# Shaping a Nanobody Loop to Fit a Pocket: Edits Against an NTF2 Family Protein

The target is a nuclear transport factor 2 (NTF2) family protein from Actinomycetes, and the binder is a nanobody, a single antibody domain that usually grips its target through three loops, CDR1 to CDR3. Every structure and every outcome here is computed from modelled complexes; nothing has been measured.

Target sequence: MSNDNIILRGAASDALSGWTDLWNGELAKAEAICTPDVRIHFGGRTIGEAGDQVSTPSDLAGLIATFRATRPGLLYRVVEAYATADWGYSVWDATMGELHVGGIDTFHFTDGRIAHVYSVTAERPMSTSRRPPGGPG

Starting binder sequence: QVQLVESGGGLVQPGGSLRLSCAASGSNIRFMTMGWYRQAPGEQRESVASMTSGGTTNYADSVKGRFTISRDNAKNTVALQMNSLKPEDTAVYYCHARTDIRGLGVDYWGQGTQVTVSS

A model of the two together, with the target as the first chain:
Amino acid sequence: MSNDNIILRGAASDALSGWTDLWNGELAKAEAICTPDVRIHFGGRTIGEAGDQVSTPSDLAGLIATFRATRPGLLYRVVEAYATADWGYSVWDATMGELHVGGIDTFHFTDGRIAHVYSVTAERPMSTSRRPPGGPG
Amino acid sequence: QVQLVESGGGLVQPGGSLRLSCAASGSNIRFMTMGWYRQAPGEQRESVASMTSGGTTNYADSVKGRFTISRDNAKNTVALQMNSLKPEDTAVYYCHARTDIRGLGVDYWGQGTQVTVSS
Repeated sequence: MSNDNIILRGAASDALSGWTDLWNGELAKAEAICTPDVRIHFGGRTIGEAGDQVSTPSDLAGLIATFRATRPGLLYRVVEAYATADWGYSVWDATMGELHVGGIDTFHFTDGRIAHVYSVTAERPMSTSRRPPGGPG
Repeated sequence: QVQLVESGGGLVQPGGSLRLSCAASGSNIRFMTMGWYRQAPGEQRESVASMTSGGTTNYADSVKGRFTISRDNAKNTVALQMNSLKPEDTAVYYCHARTDIRGLGVDYWGQGTQVTVSS
């Protein structure tokens, strides 16, 4: 991972790195980085219900496997991330061929493991602009 | 890759019933939104019924009370029970699956099955 804006701290930083690995297909990471009762909430009418079905790391791995099996070449990368012992966030991009979107996840940690995630997807990548303040940059 | 194969279409008289089935392969439907769409000649394809992975159903107003969508995750199938059929229900019916997680939604369509309601 070569992102200039990653700021990671402590045991929670290991969980955030594992989270990206998990979404990129390292499914065993679900058990390693999540609490046994992990929950994820997706912002979105229909996809939110798929996330609501997740109540264990095995469920989470199964959900991710389902979506990756239909998306050859899907790649997530971190644009920016930060974590404390209890909370964190990750700004991410996803690519598949010419499709390019991004989003934000927020995390609650329990003993260095991911317990709850809120995930919102944007309609465009988070990394495509060099963020000038409202002007040329 | 995900493949969807419909069956159960055919010719039926008004007031009759048909049951459409859709067998999915290449992925597990547990985390998918499954649905049925239809397209009549000269018309746009329209949603008929859908069921989220959590079991929430939605129906077009024109079919409420007459059509029922169901799924069987163990058999990896989805069905559409169509009762009290009308000539206006004549269309090609398509099974639909959607996986939409973290922003890269993908739609899958079956080949379609013809339903013809006429006397």

Residues are numbered sequentially along each chain, not by an antibody scheme.

## The site

The target offers helices, a strand-built sheet and a few connecting loops. Trp23, Phe42, Ile47, Leu63, Phe67, Tyr76 and Trp92 form a largely aromatic and greasy surface, with acidic Asp105 close by. Around it lie polar or charged residues: Glu49, Gln53 and Asp59 on helices, and Arg71 on a loop.

In the starting model, binder CDR3 covers the greasy surface. Its Ile101 sits against Trp23, Phe42, Ile47, Leu63 and Phe67, while its Arg102 lies along the aromatics and forms a salt bridge with target Asp105. CDR1 places Phe31 against the helices and pairs Arg30 with target Asp59. CDR2 reaches Glu49, Ala50 and Gln53 through Thr52, Ser53 and Thr56.

Each candidate below carries two edits and is compared with the parent, the best design so far.

## Ser27Arg + Phe31Leu

In terms of binding the target, Ser27Arg + Phe31Leu presumably makes the binder far inferior to the parent, which stays unchanged. Both residues are in CDR1. Ser27 only grazes target Thr66 and Thr70, whereas Phe31 rests against Gln53, Gly62, Leu63 and Thr66. In the variant, the model cannot place either new side chain reliably. Leucine is greasy but smaller than phenylalanine and lacks its flat ring, which may leave the helices less well covered. The arginine could equally be at fault.

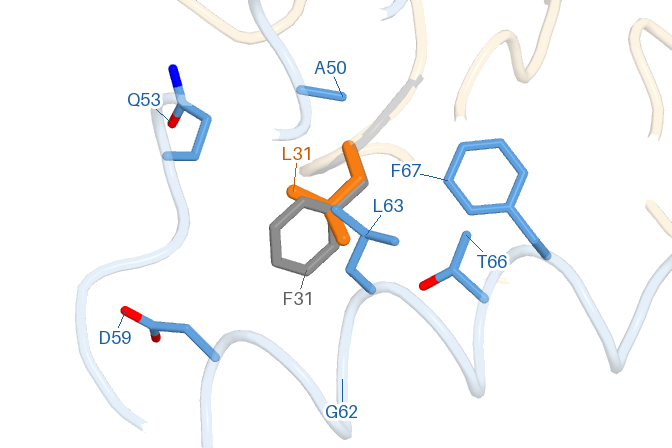
Close-up of Phe31Leu, with the variant laid onto the earlier design's pose: old side chain gray, new one orange, and target residues Ala50, Gln53, Asp59, Gly62, Leu63, Thr66 and Phe67 blue. The close-ups each come from a single predicted structure, whose polar contacts are dashed; the description keeps to bonds found in a majority of the models.

## Ser27Arg + Gly103Val

Under Ser27Arg + Gly103Val, the interface with the target will, by prediction, become much weaker, so the parent is kept. Gly103 is in CDR3, where its backbone hydrogen-bonds to target Thr121. Neither arginine 27 nor valine 103 settles into a dependable position. Valine adds bulk where glycine had none, and this may disturb the close approach to Thr121. Because Ser27Arg is also present, the model cannot assign the loss to one edit.

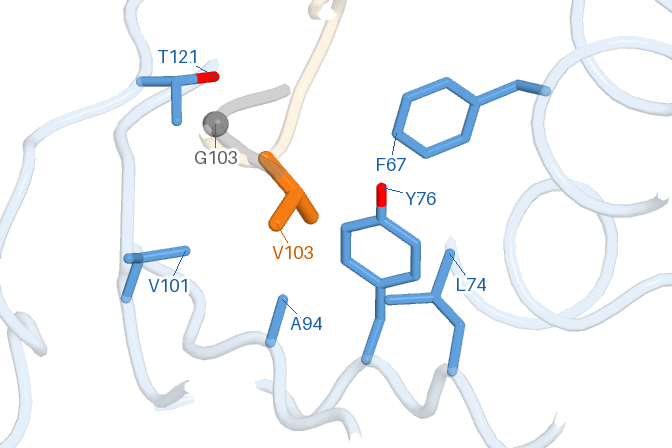
Close-up of Gly103Val, with target residues Phe67, Leu74, Tyr76, Ala94, Val101 and Thr121.

## Ser27Leu + Gly105Lys

The Ser27Leu + Gly105Lys variant's affinity for the target is predicted to be maintained, and without a gain the parent stands. Leucine 27 makes the same light contact with target Thr66 and Thr70 that serine made. At the CDR3 position, lysine 105 touches target Arg71 as slightly as glycine did. Elsewhere, binder Tyr108 loses its hydrogen bond to Thr70. Both edited positions appear to lie at the margin of the interface, which fits the small effect.

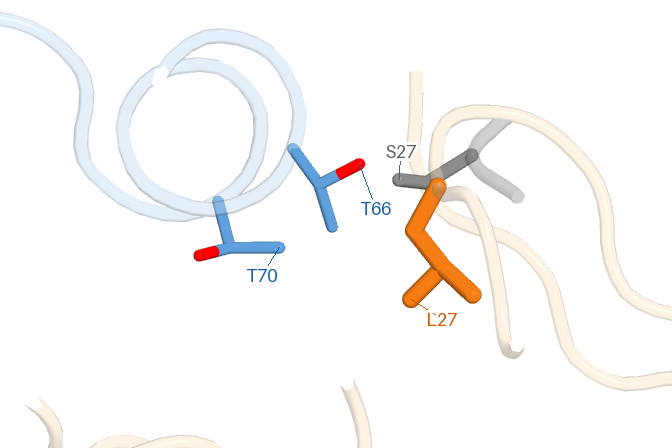
Close-up of Ser27Leu, with target residues Thr66 and Thr70.

## Arg102Asn + Gly103Thr

Relative to the parent, Arg102Asn + Gly103Thr is predicted to make the interaction with the target neither stronger nor weaker, and neither edit is carried forward. That is surprising. Arg102 lies on Trp23, Phe42, Tyr76 and Trp92 and pairs with target Asp105; asparagine only skims Gly44 and Thr121. Threonine 103 gives up the backbone bond to Thr121 and rests on Glu123 instead. Ile101 also loses Trp23 and Phe42, while Phe31 gains Ala50. The contacts listed do not explain how such losses are balanced.

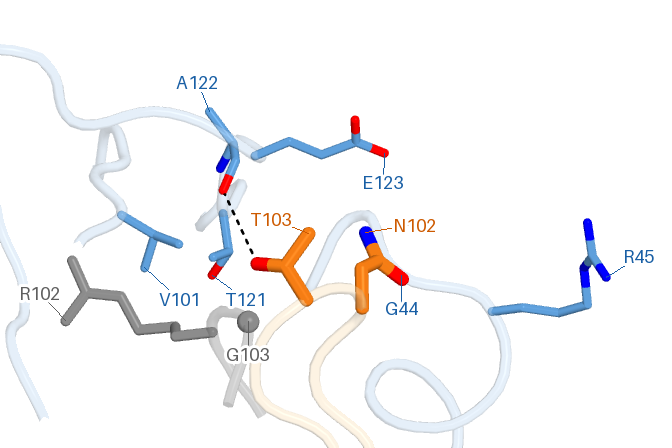
Close-up of Arg102Asn and Gly103Thr, with the old binder laid onto the new pose and target residues Gly44, Arg45, Val101, Thr121, Ala122 and Glu123.

## Asn28Asp + Ile101Tyr

In terms of binding the target, Asn28Asp + Ile101Tyr presumably makes the binder far superior to the parent. Both edits are carried forward, and this candidate becomes the new parent.

In CDR3, tyrosine 101 gives up isoleucine's contacts with Trp23 and Ile47 but keeps Phe42, Leu63 and Phe67 and adds Ala50. Its side chain also hydrogen-bonds to the backbone of Leu63 and Phe67. In CDR1, residue 28 goes from a light touch to a backbone hydrogen bond with target Thr66; this bond comes from the aspartate's backbone, not its acid group. A likely reason for the gain is that tyrosine joins an aromatic ring to a polar hydroxyl, although the share due to Asn28Asp is unknown.

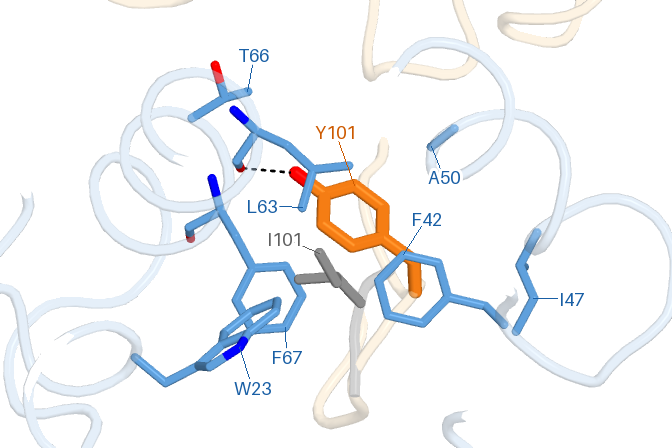
Close-up of Ile101Tyr, with target residues Trp23, Phe42, Ile47, Ala50, Leu63, Thr66 and Phe67.

## Ser53Tyr + Thr99Asp

Under Ser53Tyr + Thr99Asp, the interface with the target will, by prediction, become much weaker, and the parent is retained. Ser53 is a small CDR2 residue held against target Glu49 and Ala50. Thr99, in CDR3, hydrogen-bonds to target Arg71 through both its backbone and its side chain. The model is unsure where either replacement goes. Tyrosine is far larger than serine and may not fit so close to the helix, but the two edits are not separated here.

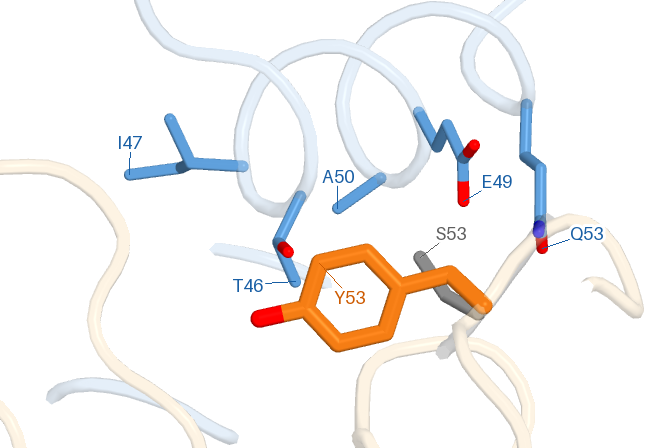
Close-up of Ser53Tyr, with target residues Thr46, Ile47, Glu49, Ala50 and Gln53.

## Met32Tyr + Thr99Asp

The Met32Tyr + Thr99Asp variant's affinity for the target is predicted to decrease greatly, so the parent remains. Locally, little looks wrong: tyrosine 32 still sits on target Thr66, and aspartate 99 keeps its backbone bond to Arg71 while adding a salt bridge. The damage appears elsewhere. Asp28 loses its backbone bond to Thr66, Phe31 leaves Asp59, and Tyr101 loses its bond to the backbone of Phe67. These losses may outweigh the new charge pair.

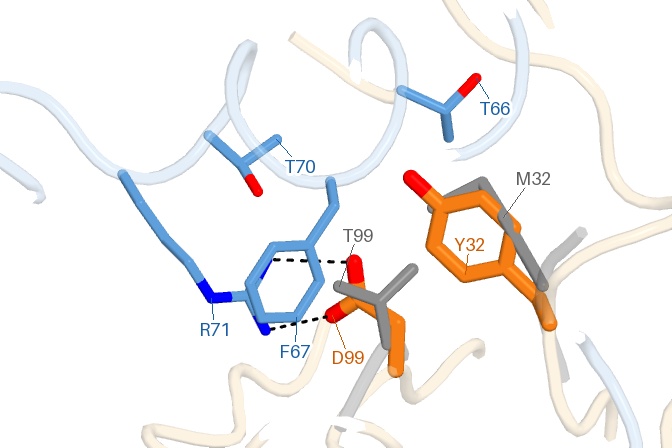
Close-up of Thr99Asp and Met32Tyr, with target residues Thr66, Phe67, Thr70 and Arg71.

## Ser53Phe + Leu104Gly

Relative to the parent, Ser53Phe + Leu104Gly is predicted to make the interaction with the target much weaker, and the parent carries on. Leu104, in CDR3, lies against target Met96, Leu99 and Val101, and its backbone bonds to Arg71. Glycine has no side chain to cover that greasy patch, a plausible cost. Phenylalanine 53 puts a large ring where serine sat beside Glu49 and Ala50, so it may share the blame. Neither new residue is placed with any certainty.

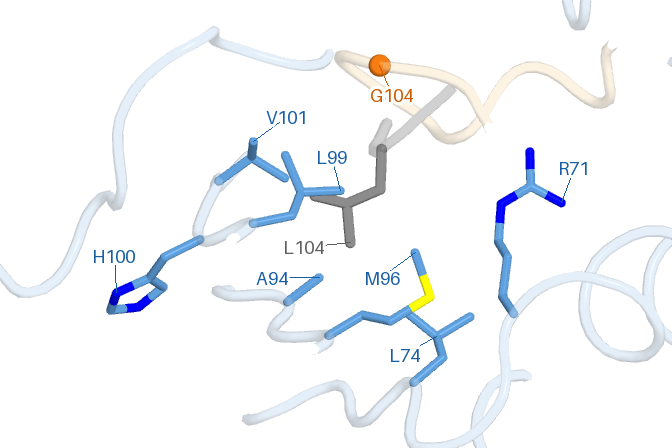
Close-up of Leu104Gly, with target residues Arg71, Leu74, Ala94, Met96, Leu99, His100 and Val101.

## Thr99Glu + Tyr101Leu

In terms of binding the target, Thr99Glu + Tyr101Leu presumably makes the binder far inferior to the parent, which is left as it was. Leucine has neither the ring nor the hydroxyl that let Tyr101 touch Phe42 and Phe67 while bonding to the backbone of Leu63 and Phe67. Glutamate 99 could in principle attract target Arg71, but the model finds no settled position for either residue. The loss of tyrosine's polar group is a reasonable suspect, not an isolated cause.

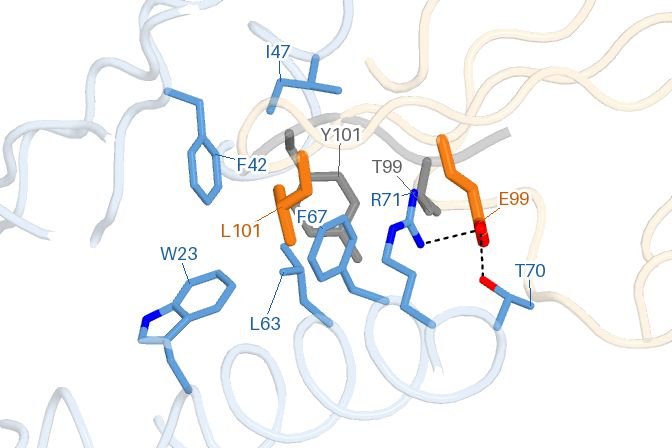
Close-up of Tyr101Leu and Thr99Glu, with target residues Trp23, Phe42, Ile47, Leu63, Phe67, Thr70 and Arg71.

## Asp100Glu + Gly103Glu

Under Asp100Glu + Gly103Glu, the interface with the target will, by prediction, become much weaker, and neither CDR3 edit is kept. Glutamate is one carbon longer than aspartate, and residue 100 moves from target Ile47 to Thr46. Glutamate 103 finds no lasting partner. Meanwhile Tyr101 shifts: it gains Ile47 and Thr121 but loses Ala50 and its bond to the backbone of Leu63. The loss of that bond may contribute to the result.

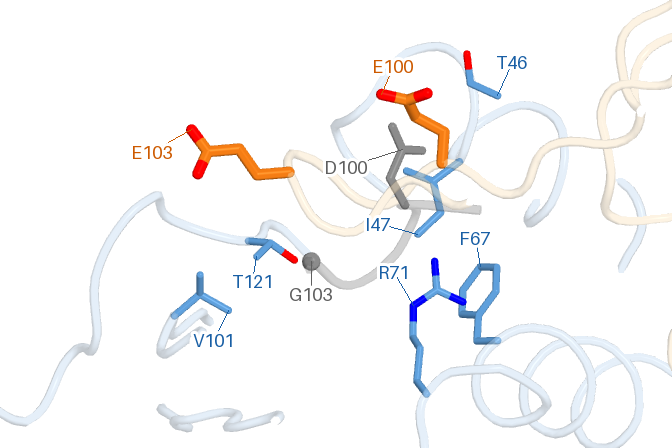
Close-up of Asp100Glu and Gly103Glu, with target residues Thr46, Ile47, Phe67, Arg71, Val101 and Thr121.

## Arg102His + Gly103Asp

The Arg102His + Gly103Asp variant's affinity for the target is predicted to decrease, and the parent holds its place. Histidine 102 gives up the arginine's broad contact with the aromatics and its salt bridge to Asp105. In exchange, it rests on Thr121 and its side chain bonds to that residue's backbone. Aspartate 103 lies near target Glu123, another negative charge. Repulsion there, together with the lost salt bridge, would fit the decline.

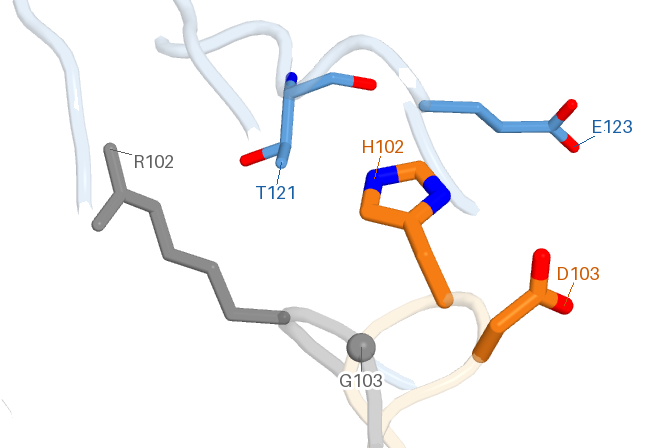
Close-up of Arg102His and Gly103Asp, with the old binder laid onto the new pose and target residues Thr121 and Glu123.

## Ser53Thr + Tyr101Trp

Relative to the parent, Ser53Thr + Tyr101Trp is predicted to make the interaction with the target much weaker, so Ser53 and Tyr101 both stay. Threonine 53 looks comfortable: it remains against Glu49 and Ala50, with hydrogen bonds to their backbones and to Gln53. Tryptophan 101 is aromatic but loses both of tyrosine's backbone bonds, and it turns toward Phe67, Arg71 and Tyr76. Its greater size and different polar group may suit this spot poorly.

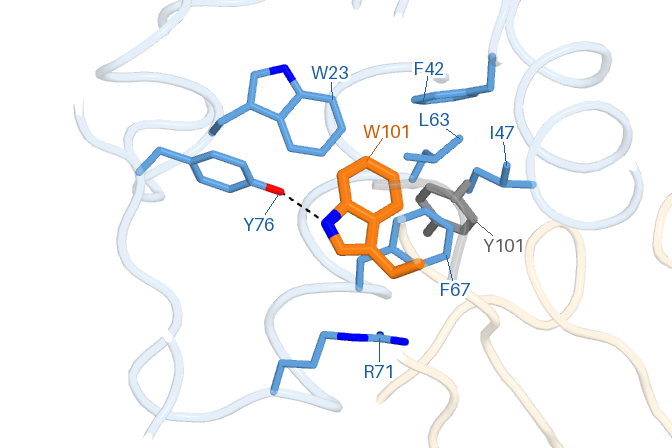
Close-up of Tyr101Trp, with target residues Trp23, Phe42, Ile47, Leu63, Phe67, Arg71 and Tyr76.

## Gly54Asp + Tyr101Thr

In terms of binding the target, Gly54Asp + Tyr101Thr presumably makes the binder far inferior to the parent, which goes on unaltered. Threonine 101 retains a hydroxyl but has no ring to cover Phe42 and Phe67. In CDR2, the backbone of Gly54 bonds to target Glu49, and aspartate brings a second negative charge to that acidic neighbor. Either change could hurt; the model places neither residue securely.

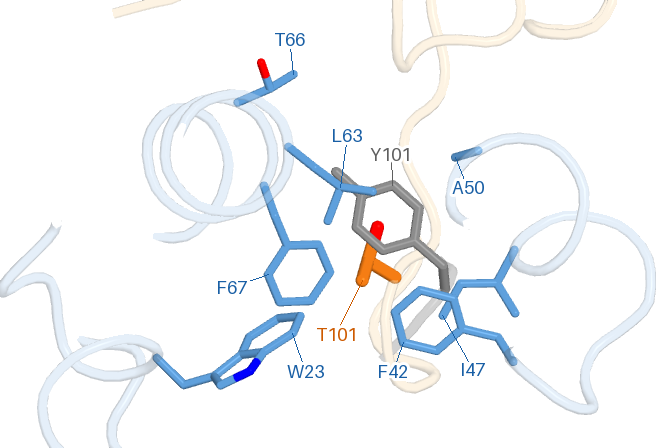
Close-up of Tyr101Thr, with target residues Trp23, Phe42, Ile47, Ala50, Leu63, Thr66 and Phe67.

## Tyr101Arg + Tyr108His

Under Tyr101Arg + Tyr108His, the interface with the target will, by prediction, become much weaker, and both tyrosines remain in the parent. Arginine 101 is not short of partners: it lies on Trp23, Phe42, Phe67, Trp92 and Thr121 and bonds to Tyr76, Ser119 and Thr121. Histidine 108 still rests on Thr70. A likely penalty is that a charged group must shed water to enter a largely greasy surface, so more contacts need not mean better binding.

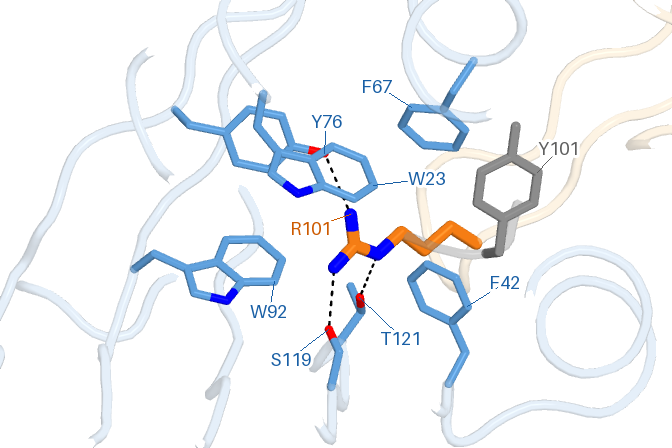
Close-up of Tyr101Arg, with target residues Trp23, Phe42, Phe67, Tyr76, Trp92, Ser119 and Thr121.

## Asp100Glu + Tyr101Leu

The Asp100Glu + Tyr101Leu variant's affinity for the target is predicted to decrease, and the parent is unchanged. Leucine 101 now touches only target Arg71, a poor partner for a greasy side chain. Glutamate 100 again sits on Thr46, not Ile47, and Arg102 leaves Trp23 and Phe42. The lost coverage of the greasy surface fits the weaker prediction, though the edits act together.

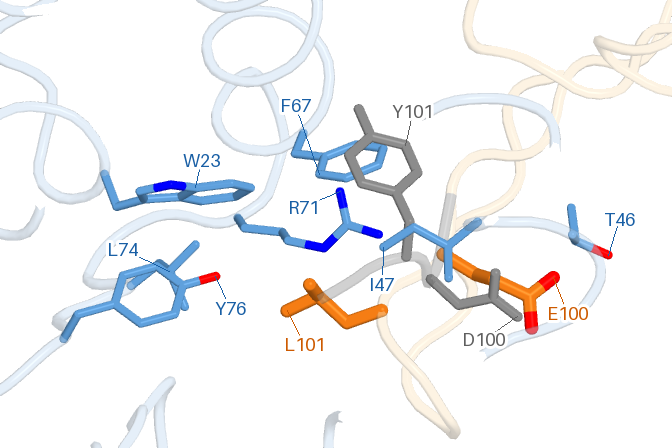
Close-up of Tyr101Leu and Asp100Glu, with target residues Trp23, Thr46, Ile47, Phe67, Arg71, Leu74 and Tyr76.

## Thr99Asp + Tyr101Ile

Relative to the parent, Thr99Asp + Tyr101Ile is predicted to make the interaction with the target much weaker, so the parent persists. Isoleucine 101 fills greasy space well, against Trp23, Phe42, Leu63 and Phe67, but cannot form tyrosine's hydrogen bonds. Aspartate 99 again gains a salt bridge with Arg71, which does not rescue the candidate. The missing polar contacts at 101 probably matter.

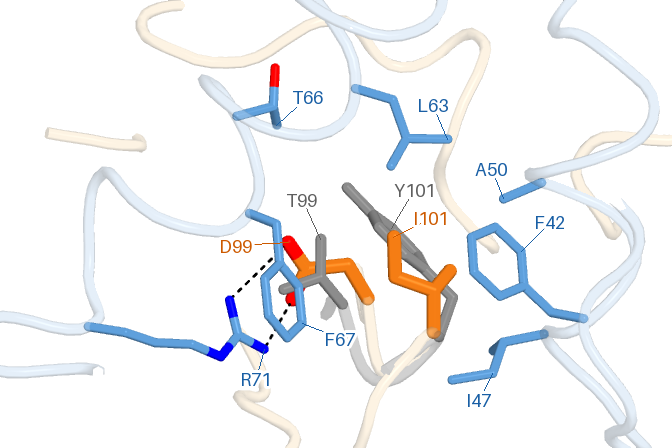
Close-up of Tyr101Ile and Thr99Asp, with target residues Phe42, Ile47, Ala50, Leu63, Thr66, Phe67 and Arg71.

## Gly103Leu + Leu104Val

In terms of binding the target, Gly103Leu + Leu104Val presumably makes the binder inferior to the parent, and neither edit is adopted. Leucine 103 gains Phe67, Arg71 and Met96. Valine 104 keeps its backbone bond to Arg71 but, being shorter than leucine, retains only Leu99 of its greasy partners. Arg102 gains a bond to Ser119, while Tyr101 loses its bond to the backbone of Phe67. That last loss may offset the added greasy contact.

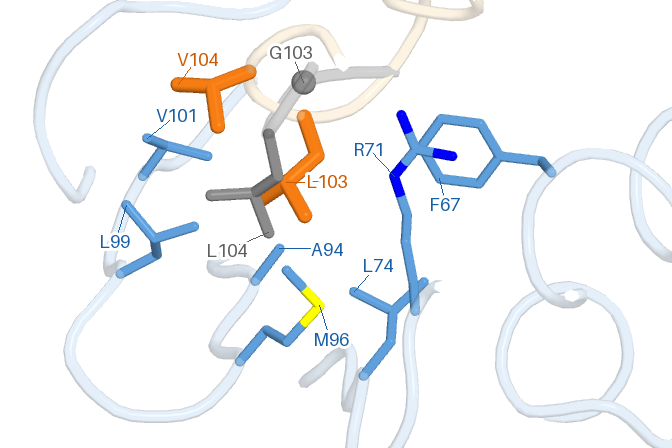
Close-up of Leu104Val and Gly103Leu, with target residues Phe67, Arg71, Leu74, Ala94, Met96, Leu99 and Val101.

## Gly26Tyr + Tyr108Arg

Under Gly26Tyr + Tyr108Arg, the interface with the target will, by prediction, become stronger, and both edits enter the parent. The direct contacts scarcely change: tyrosine 26 grazes Ala69 as glycine did, and arginine 108 rests on Thr70 as tyrosine did. Elsewhere, Phe31 gains Ala50 and Arg102 gains a hydrogen bond to Ser119, while Arg30 leaves Gln53. These shifts may help, but the contacts do not clearly explain the gain or say which edit brings it.

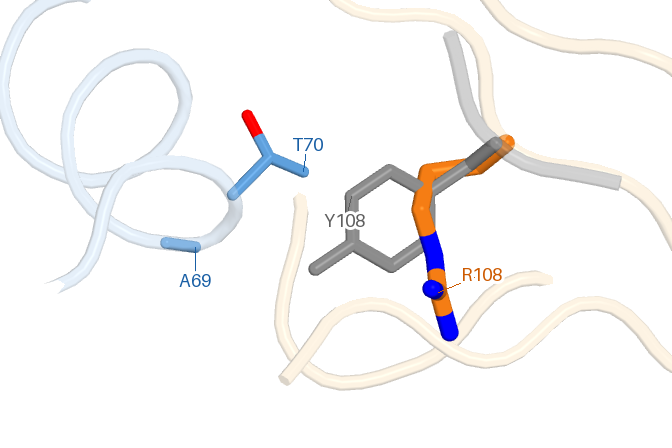
Close-up of Tyr108Arg, with target residues Ala69 and Thr70.

## The resulting design

The best design carries Gly26Tyr, Asn28Asp, Ile101Tyr and Tyr108Arg, and it is predicted to bind far more strongly than the starting binder.

Best binder sequence: QVQLVESGGGLVQPGGSLRLSCAASYSDIRFMTMGWYRQAPGEQRESVASMTSGGTTNYADSVKGRFTISRDNAKNTVALQMNSLKPEDTAVYYCHARTDYRGLGVDRWGQGTQVTVSS

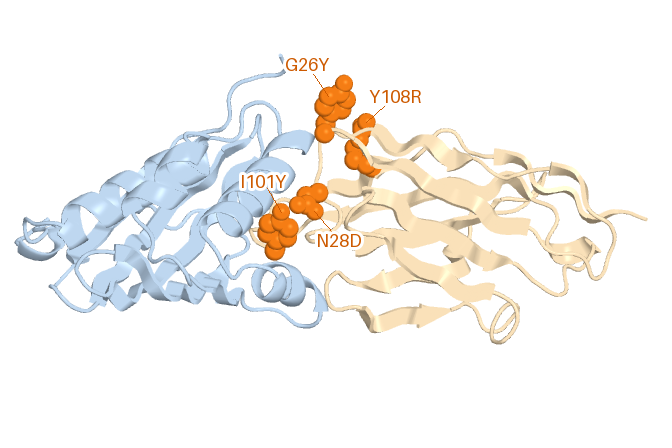
The whole complex, target pale blue and binder pale orange, with the side chains that differ from the start shown as orange spheres.

## What this target wants from a binder

The predictions favor a tyrosine at CDR3 position 101, where a ring meets Phe42 and Phe67 and a polar group reaches the backbone of Leu63 and Phe67. Leucine, isoleucine, threonine, tryptophan and arginine all fare worse there, though always alongside a second edit. Grease alone, a hydroxyl alone or a charge does not appear to be enough.

Next to it, arginine 102 suits both the aromatics and Asp105, but the evidence is mixed: histidine comes out weaker, while asparagine, tested in the starting background, holds level. Leucine at 104 fits the patch around Leu99 and Val101, and candidates that shorten or remove it decline. Glycine at 103 seems the safest choice, since no larger residue brings a gain and acids may meet Glu123 unfavorably.

At position 99, threonine is favored over acids, even when aspartate gains a salt bridge with Arg71. In CDR2, the predictions favor a small serine at 53; the candidates with large rings there do badly, while the threonine result is clouded by its partner edit. In CDR1, phenylalanine 31 covers the helices, and aspartate 28 accompanies the largest gain. At the edge, arginine 108 is worth keeping, for reasons the contacts leave open.

The broader lesson is to judge a side chain by how its size, charge and polarity suit its surroundings, and to check what moves elsewhere. A new contact does not guarantee a stronger predicted interface.